Nanobody binding to an actinomycete phosphatase

Target, a phosphatase from Actinomycetes: MPAPAETAVLFDVDGTLVDAVANQRGIWSTWAVRFGLDGDEAYSVALRTRPVETAAHFLPQADRADALEYFQRLEDDDVREGQYESFAGVDRLLHALEPGRWALVTANLRRRVEGRFRRLDLPVPLDLPVPQVIVDAEIPALSDAATDVLRFVG

Starting nanobody, numbered sequentially rather than by an antibody scheme: QVQLVESGGGLVQTGDSLRLSCAASGRSIRDYIMGWFRQAPGKERELVAAILAGGDTAYYADFAKGRFTISRDNAKNMLYLRMSSLKPEDTAVYYCAAQKKPGPVERPSNYDYWGQGTQVTVSS

Predicted complex (target, then binder):
């Protein structure tokens, strides 16, 4: 017996649901100082690279692992203690959607997105045919089912 | 070459404030990452604070945040460390150092020039 057709909405997080742009600039500025780097220059590179690539741009191989670990610590601290908000209407929208009918797409780590959502008292989506939180590094491995769900919503 | 000479150390009591100075000669400290390090007896040398080239941006060790302030006067070629709310645990030889290239400011091996140090002793 075929399963009923299912539809889901895929949301981008950063700059769409959660406003943490100033937080990201501040994290990179703080990170830069520890490595003797200009904060504006570091952030300019970071806007177009992943954190590992940003560290590689500025630092020799011997320093890159420590630099990445430090960035991850700063970002994890910001998830817990930073000042960020959801955009207007996001709280109401996400609470109105049926559990299991939406998912998040993000370039960040799953635990960080979930941490921010819990702190903002936003729902984290239930399991769908696709992951609840889709990390950017996983996008090339997304199943055809996730793509088809987005088309049905579209 | 840059030569660095620290001064202003001494014996103080818990809770006191103290200002360390570092006189630089040879080249302008404007172009260097400048740091204050300390070394307590039996311990490794550790960063207290660093200030980046060309500005006032500073990095502080956790124990120094809120109590210590690094600054410089490029016109006088002087680096300063203002220490307040001093504790016996702050007892150490304090060193001024200069780093030419970007890199971890906490790593002593990244600093190319060092002063000979000034003793700070904080009594109970």
């Amino acid at each position: 017996m075929p399963a009923p057709a299912e539809t889901a909405v895929l949301f981008d997080v950063d700059g769409t649901l959660v406003d943490a742009v100033a937080n990201q600039r501040g994290i990179w500025s703080t990170w830069a100082v520890r490595f003797g780097l200009d904060g504006d220059e570091a952030y300019s590179v970071a806007l177009r690279t992943r954190p590992v690539e940003t560290a590689a741009h500025f630092l020799p191989q011997a320093d890159r692992a420590d630099a990445l670990e430090y960035f991850q610590r700063l970002e994890d601290d910001d998830v817990r203690e930073g000042q960020y908000e959801s955009f207007a209407g996001v709280d109401r929208l996400l609470h109105a959607l049926e559990p299991g009918r939406w998912a998040l797409v993000t370039a960040n780590l799953r635990r960080r997105v979930e941490g921010r959502f819990r702190r903002l008292d936003l729902p984290v989506p239930l399991d769908l045919p696709v992951p609840q939180v889709i990390v950017d590094a996983e996008i090339p491995a997304l199943s055809d089912a996730a793509t088809d769900v987005l088309r049905f919503v579209g | 070459q840059v030569q660095l000479v620290e001064s202003g150390g001494g014996l103080v009591q818990t809770g006191d404030s103290l200002r360390l100075s570092c006189a630089a000669s040879g080249r302008s400290i404007r172009d260097y990452i400048m740091g204050w390090f300390r070394q307590a007896p039996g311990k490794e040398r550790e960063l207290v604070a660093a200030i980046l080239a060309g500005g006032d941006t500073a990095y502080y060790a956790d124990f120094a945040k809120g109590r210590f302030t690094i600054s410089r006067d490029n016109a006088k070629n002087m680096l300063y460390l203002r220490m307040s709310s001093l504790k016996p645990e702050d007892t150490a030889v304090y060193y001024c150092a200069a780093q030419k290239k970007p890199g971890p400011v906490e790593r002593p091996s990244n600093y190319d020039y060092w002063g000979q140090g000034t003793q700070v002793t904080v009594s109970s």

All structures and binding changes were computed rather than measured, with outcomes reflecting how a structure prediction model scored each variant's interface.

1. The first round mutated the nanobody's Leu52 to Phe and Tyr59 to Gln, both in CDR2. Predicted binding was greatly reduced. Leu52 had rested against target Val33 and Gly36, and Tyr59 against target Val33 and Arg34. The variant could not be placed reliably, so its contacts were unknown, and the starting design remained the running best.

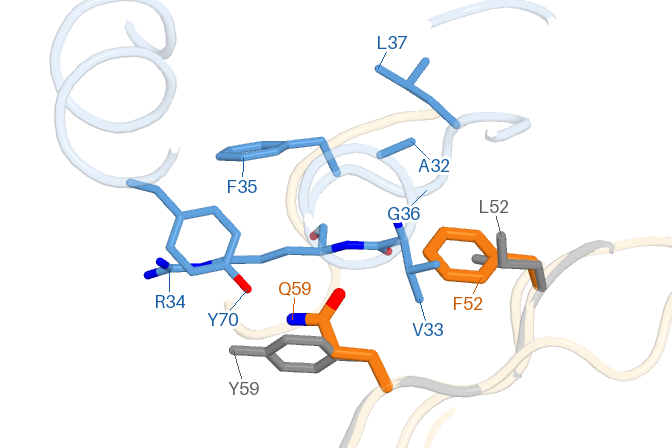
Leu52 to Phe and Tyr59 to Gln, overlaid on the earlier pose near target Val33, Arg34 and Gly36, with old side chains gray, new ones orange and target residues blue. The close-ups each come from a single predicted structure, whose polar contacts are dashed; the text follows the consensus of the predictions, so the two can differ.

2. Ile33 to Ala in CDR1 was paired with Tyr59 to Leu. The pair was predicted to be very harmful. The nanobody's Ile33 had covered target Gly36, which has no side chain to shield its backbone. Both replacements were smaller and may have left gaps, but no dependable pose emerged to show this.

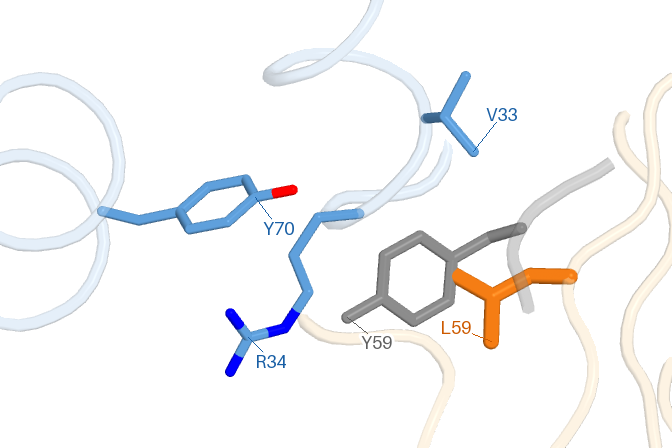
Tyr59 to Leu beside target Val33, Arg34 and Tyr70.

3. This round combined Leu52 to Tyr with Tyr59 to Asn. The variant was far inferior by the score, and its placement was uncertain. As in round 1, a ring at 52 came with an amide at 59, and either could have disturbed the nonpolar packing around target Val33.

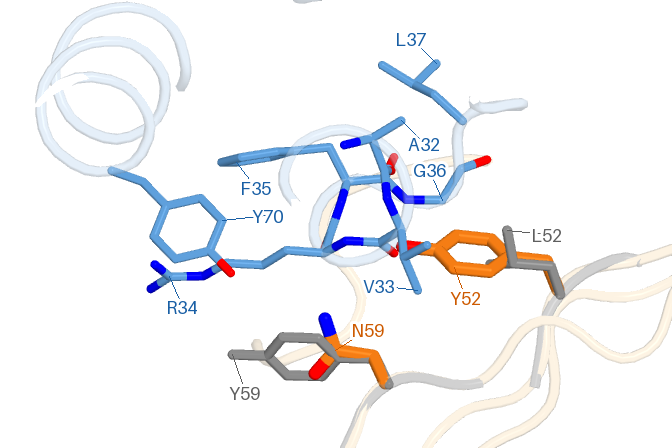
Leu52 to Tyr and Tyr59 to Asn, overlaid on the earlier pose near target Val33, Arg34 and Gly36.

4. Ile33 to Ser came with Gly103 to Val in CDR3. The predicted effect was strongly negative. Gly103 had formed a main-chain hydrogen bond with the backbone of target Phe35. No clear binding mode was found; branched valine may have strained the loop, or serine may have left target Gly36 uncovered.

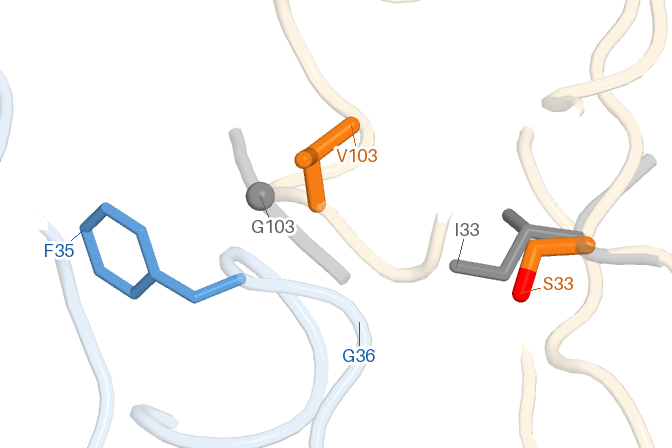
Gly103 to Val and Ile33 to Ser, overlaid on the earlier pose near target Phe35 and Gly36.

5. The next mutations were Gly103 to Ala and Val105 to Asn. Together they were predicted to be highly deleterious. The original residues had hydrogen-bonded, backbone to backbone, with target Phe35 and Arg34 respectively, and Val105 had also leaned on that arginine. Side chains can affect such pairing by reshaping a loop, although the new pose was too uncertain to interpret.

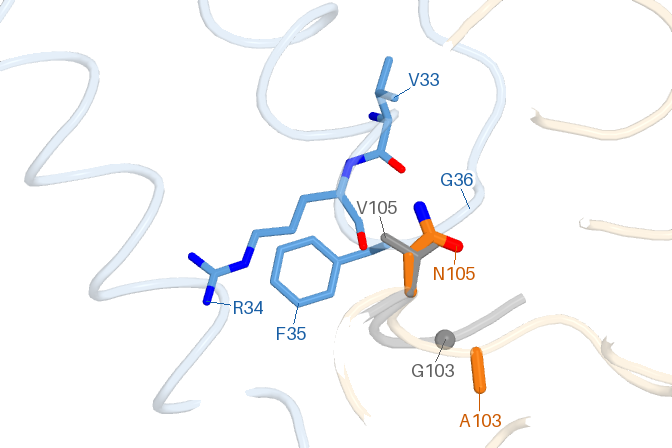
Val105 to Asn and Gly103 to Ala, overlaid on the earlier pose near target Arg34 and Phe35.

6. Gln99 to Arg and Pro104 to Leu were made in CDR3. Predicted binding was improved, and both were carried into the new running best. Position 99 had no steady target contact before or after. Leu104 kept proline's contacts with target Phe35 and Asp63, reached target Arg34, and formed a backbone hydrogen bond to Asp63, plausibly through the amide hydrogen that proline lacks. Nearby, the nanobody's Glu106 settled against target Arg34, while its Arg107 gained a hydrogen bond to the backbone of target Ala62 and a salt bridge to target Asp66. These gains suggested a role for leucine, but this round did not separate the mutations.

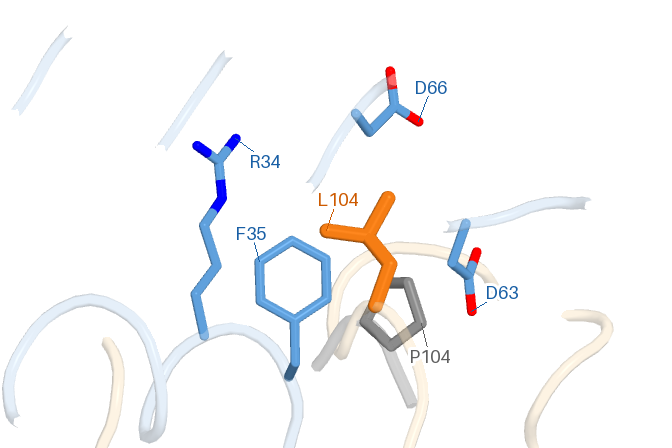
Pro104 to Leu among target Arg34, Phe35, Asp63 and Asp66.

7. Gly103 to Ala was tried with Arg107 to Tyr. Predicted binding was sharply reduced. Ala103 kept the backbone bond to target Phe35. Tyr107, however, only grazed target Asp63 and Asp66, with which arginine had formed salt bridges, and the nanobody's Asn110 lost a hydrogen bond to Asp63. Removing a positive charge from this acidic patch was the likelier cause.

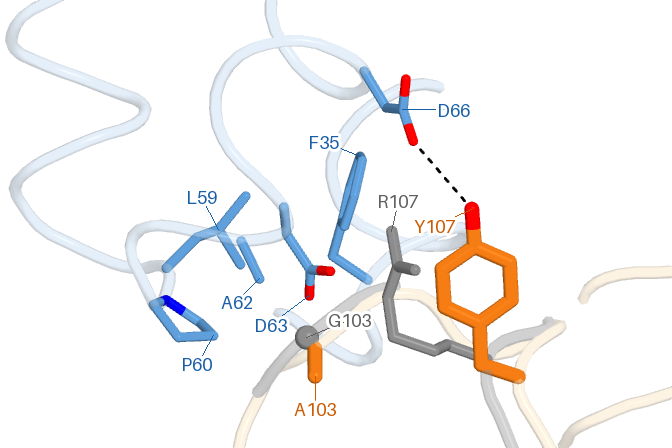
Gly103 to Ala and Arg107 to Tyr with target Phe35, Ala62, Asp63 and Asp66.

8. Ile33 to Thr accompanied Glu106 to Trp in CDR3. By the score, the result was far inferior to the running best. Glu106 had formed a salt bridge with target Arg34, which bulky, neutral tryptophan could not supply. Without a trustworthy pose, that loss could not be distinguished from the effect of a smaller, more polar residue over target Gly36.

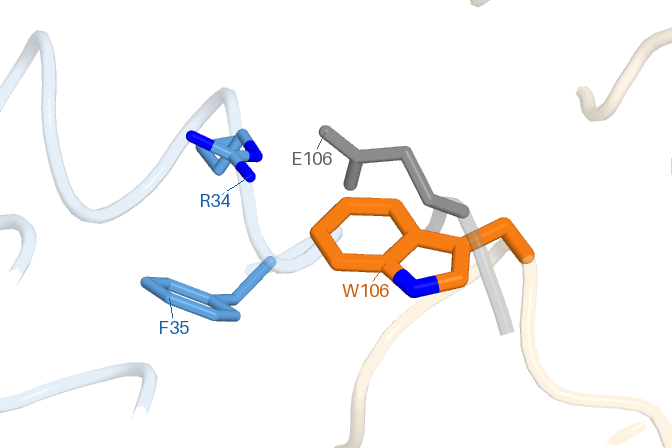
Glu106 to Trp beside target Arg34 and Phe35.

9. Lys100 to Arg and Val105 to Ala followed, both in CDR3. They were predicted to be beneficial and joined the running best. Neither residue at 100 held a steady target contact. Ala105 kept the backbone bond to target Arg34 but gave up valine's packing against target Arg34 and Phe35. The nanobody's Leu104 now reached target Asp66, while Glu106 lost its packing against Arg34 but kept the salt bridge. A smaller side chain may have let the loop settle, though the contacts did not clearly explain the gain.

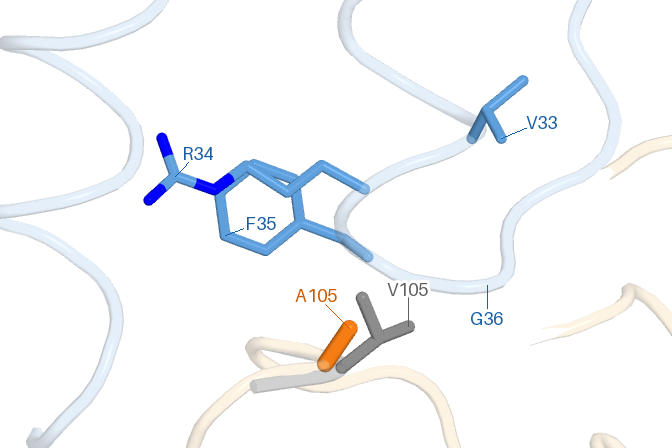
Val105 to Ala near target Val33, Arg34, Phe35 and Gly36.

10. Arg99 to Lys was combined with Ala105 to Phe. The predicted effect was large and negative. Arg99 had only brushed the target, and lysine made no lasting contact. Phe105 spread over target Val33 through Gly36 but lost the backbone bond to Arg34. The nanobody's Ile33 also left target Gly36, and Leu104 left Arg34, suggesting that the ring displaced more useful interactions.

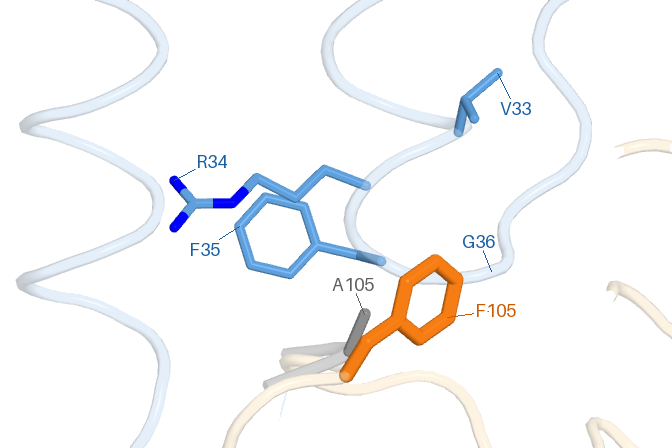
Ala105 to Phe near target Val33, Arg34, Phe35 and Gly36.

11. This round introduced Gly103 to Leu and Leu104 to His. They were predicted to be very harmful, and no reliable complex was obtained. Added bulk at 103 may have obstructed backbone pairing with target Phe35, or the more polar histidine may have fitted poorly where Leu104 had lain against that residue.

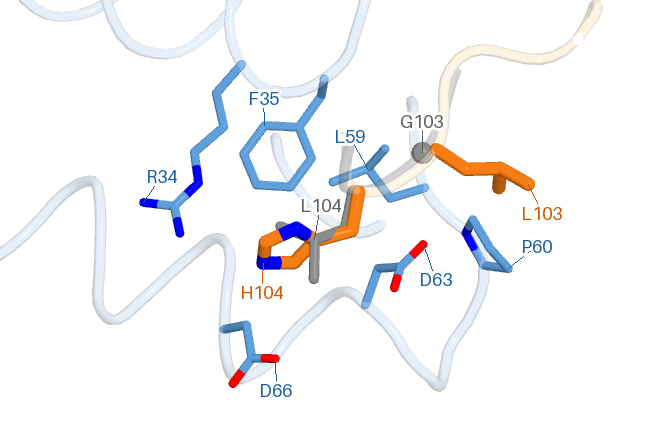
Leu104 to His and Gly103 to Leu with target Arg34, Phe35, Asp63 and Asp66.

12. Leu104 to Met was paired with Glu106 to Trp. Predicted binding was much reduced, and the pose was unresolved. Methionine is usually a mild substitute for leucine, so suspicion fell on losing the charge partner of target Arg34, as in round 8. Tryptophan was never tested alone, however.

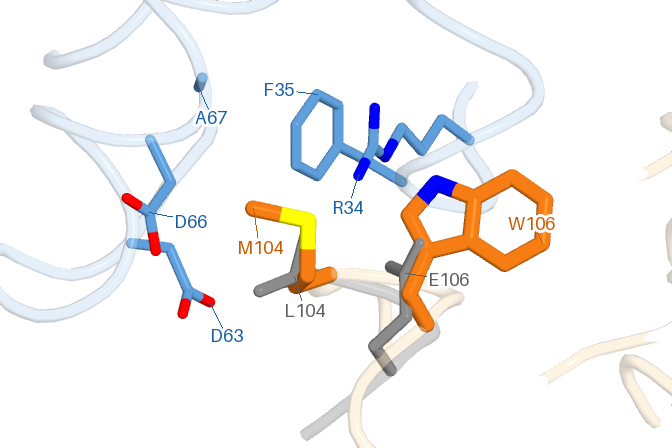
Leu104 to Met and Glu106 to Trp with target Arg34, Phe35, Asp63 and Asp66.

13. Ala58 to Phe and Tyr59 to Glu changed neighbors in CDR2. The variant was inferior by the score. Alanine had scarcely reached target Val33, whereas Phe58 lay against target Arg34, Phe35 and Gly36. Glu59 only skimmed Arg34, losing tyrosine's packing and its hydrogen bond to that residue. The nanobody's Ile33 left target Gly36, Leu52 left target Val33, and Ala105 lost its backbone bond. The new aromatic contacts apparently did not repay these losses.

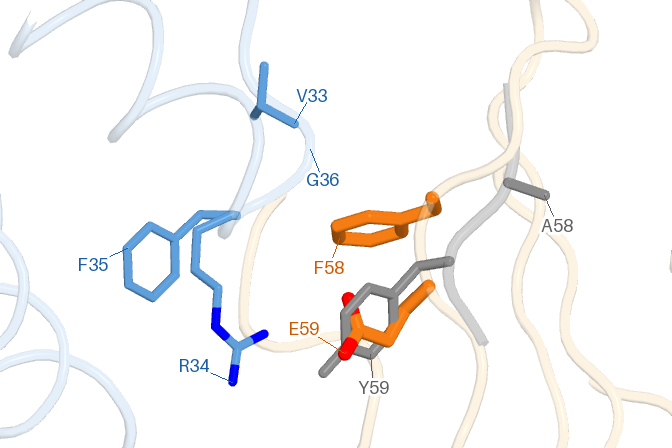
Tyr59 to Glu and Ala58 to Phe near target Val33 through Gly36, with the earlier nanobody overlaid on the new pose.

14. Pro102 to Phe and Arg107 to Asn were made in CDR3. The combination was predicted to be strongly deleterious. Phe102 kept proline's contact with target Leu37 and added target Gly36. Short, neutral Asn107 retained none of arginine's interactions with target Ala62, Asp63 and Asp66, and the nanobody's Leu104 lost Asp66. As in round 7, the missing salt bridges offered a plausible explanation.

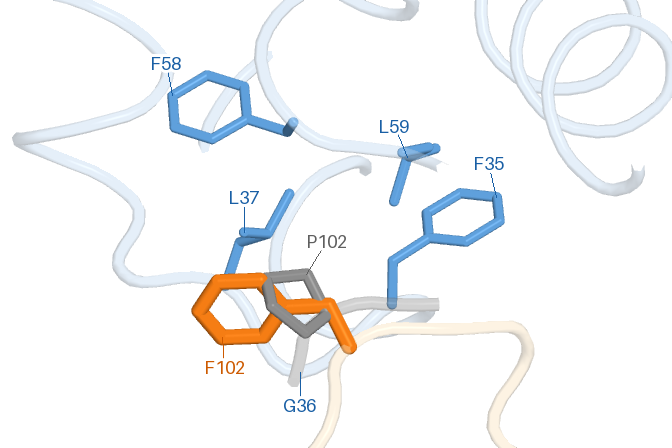
Pro102 to Phe near target Gly36, Leu37, Phe58 and Leu59.

15. Pro102 to Met came with Leu104 to Pro. Predicted binding was greatly reduced. Met102 still touched target Leu37, but Pro104 lost the backbone bond to target Asp63 and the packing against target Arg34 and Asp66. The nanobody's Arg107 lost its bonds to target Ala62 and Asp66, and Leu52 left target Gly36. New contacts, from Tyr59 to target Tyr70 and from Arg99 and Ala105 to target Arg34, did not compensate. This near reversal of round 6 supported a role for Leu104.

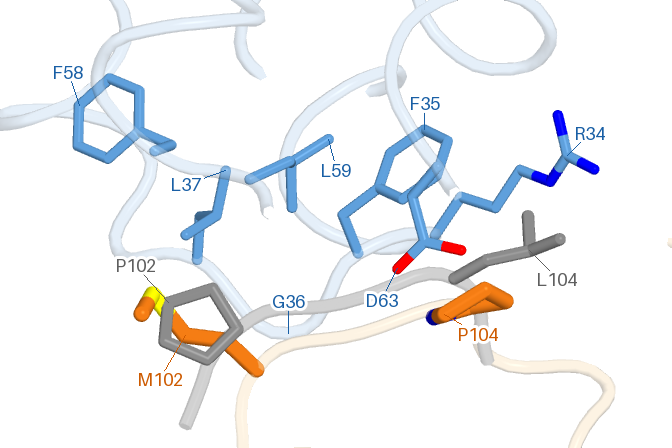
Leu104 to Pro and Pro102 to Met with target Arg34, Phe35, Leu37 and Asp63.

16. Ile33 to Thr was combined with Tyr59 to Glu. The predicted effect was strongly negative. Glu59 formed a salt bridge with target Arg34 but lacked tyrosine's packing, Thr33 made no steady contact, and Ala105 lost its backbone bond to Arg34. A new charge pair seemed a poor exchange for that close fit.

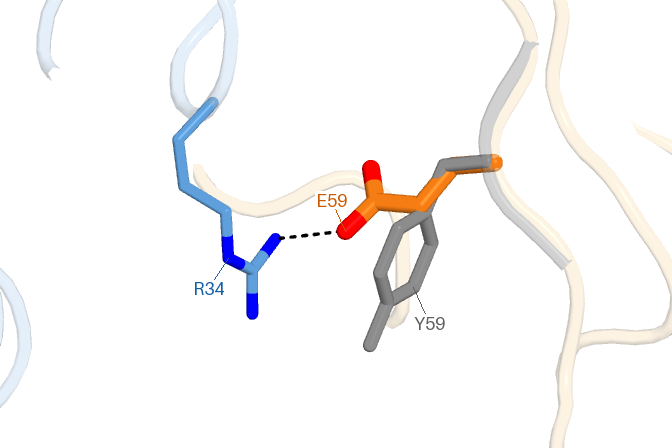
Tyr59 to Glu beside target Arg34, with the earlier nanobody overlaid on the new pose.

17. Gly103 to Arg was paired with Asn110 to Val in CDR3. The variant was far inferior by the score and had no convincing placement. Valine's side chain could not reproduce asparagine's hydrogen bond to target Asp63, and arginine may have crowded the backbone pairing at target Phe35.

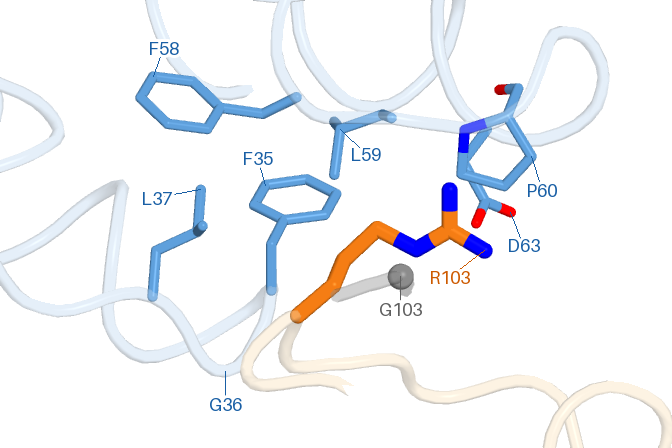
Gly103 to Arg, overlaid on the earlier pose near target Phe35, Leu37, Leu59 and Asp63.

The overall best design came from round 9 and carried Gln99 to Arg, Lys100 to Arg, Pro104 to Leu and Val105 to Ala. Its predicted binding was greatly improved over the start, with moderate confidence in the modelled interface.

Final nanobody: QVQLVESGGGLVQTGDSLRLSCAASGRSIRDYIMGWFRQAPGKERELVAAILAGGDTAYYADFAKGRFTISRDNAKNMLYLRMSSLKPEDTAVYYCAARRKPGLAERPSNYDYWGQGTQVTVSS

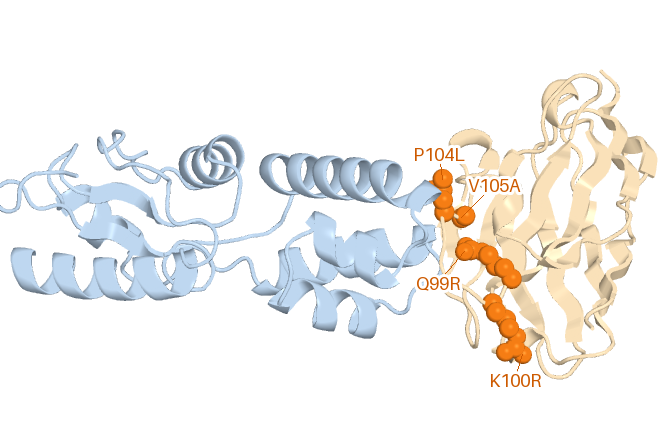
The final complex, with the target pale blue, the nanobody pale orange and the side chains that differ from the start as orange spheres.

The predictions favored a binder whose CDR3 paired with the backbone of target Arg34 and Phe35, using glycine at 103 and a small residue such as alanine at 105. Between them, Leu104 supplied packing and a backbone bond to target Asp63. Complementary charges flanked this segment, with Glu106 facing target Arg34 and Arg107 facing the helix bearing target Asp63 and Asp66, supported by a hydrogen bond from Asn110. The binder's Ile33, Leu52, Thr57, Tyr59 and Pro102 provided largely nonpolar cover for the target's stretch from Val33 to Leu37.

The predictions disfavored variants with proline at 104, bulk at 103 or 105, no charge at 106 or 107, or smaller residues at binder positions 33 and 59. They also disfavored new rings or salt bridges gained at the expense of backbone hydrogen bonds. Because every round changed two residues, each of these single-position preferences remained an inference.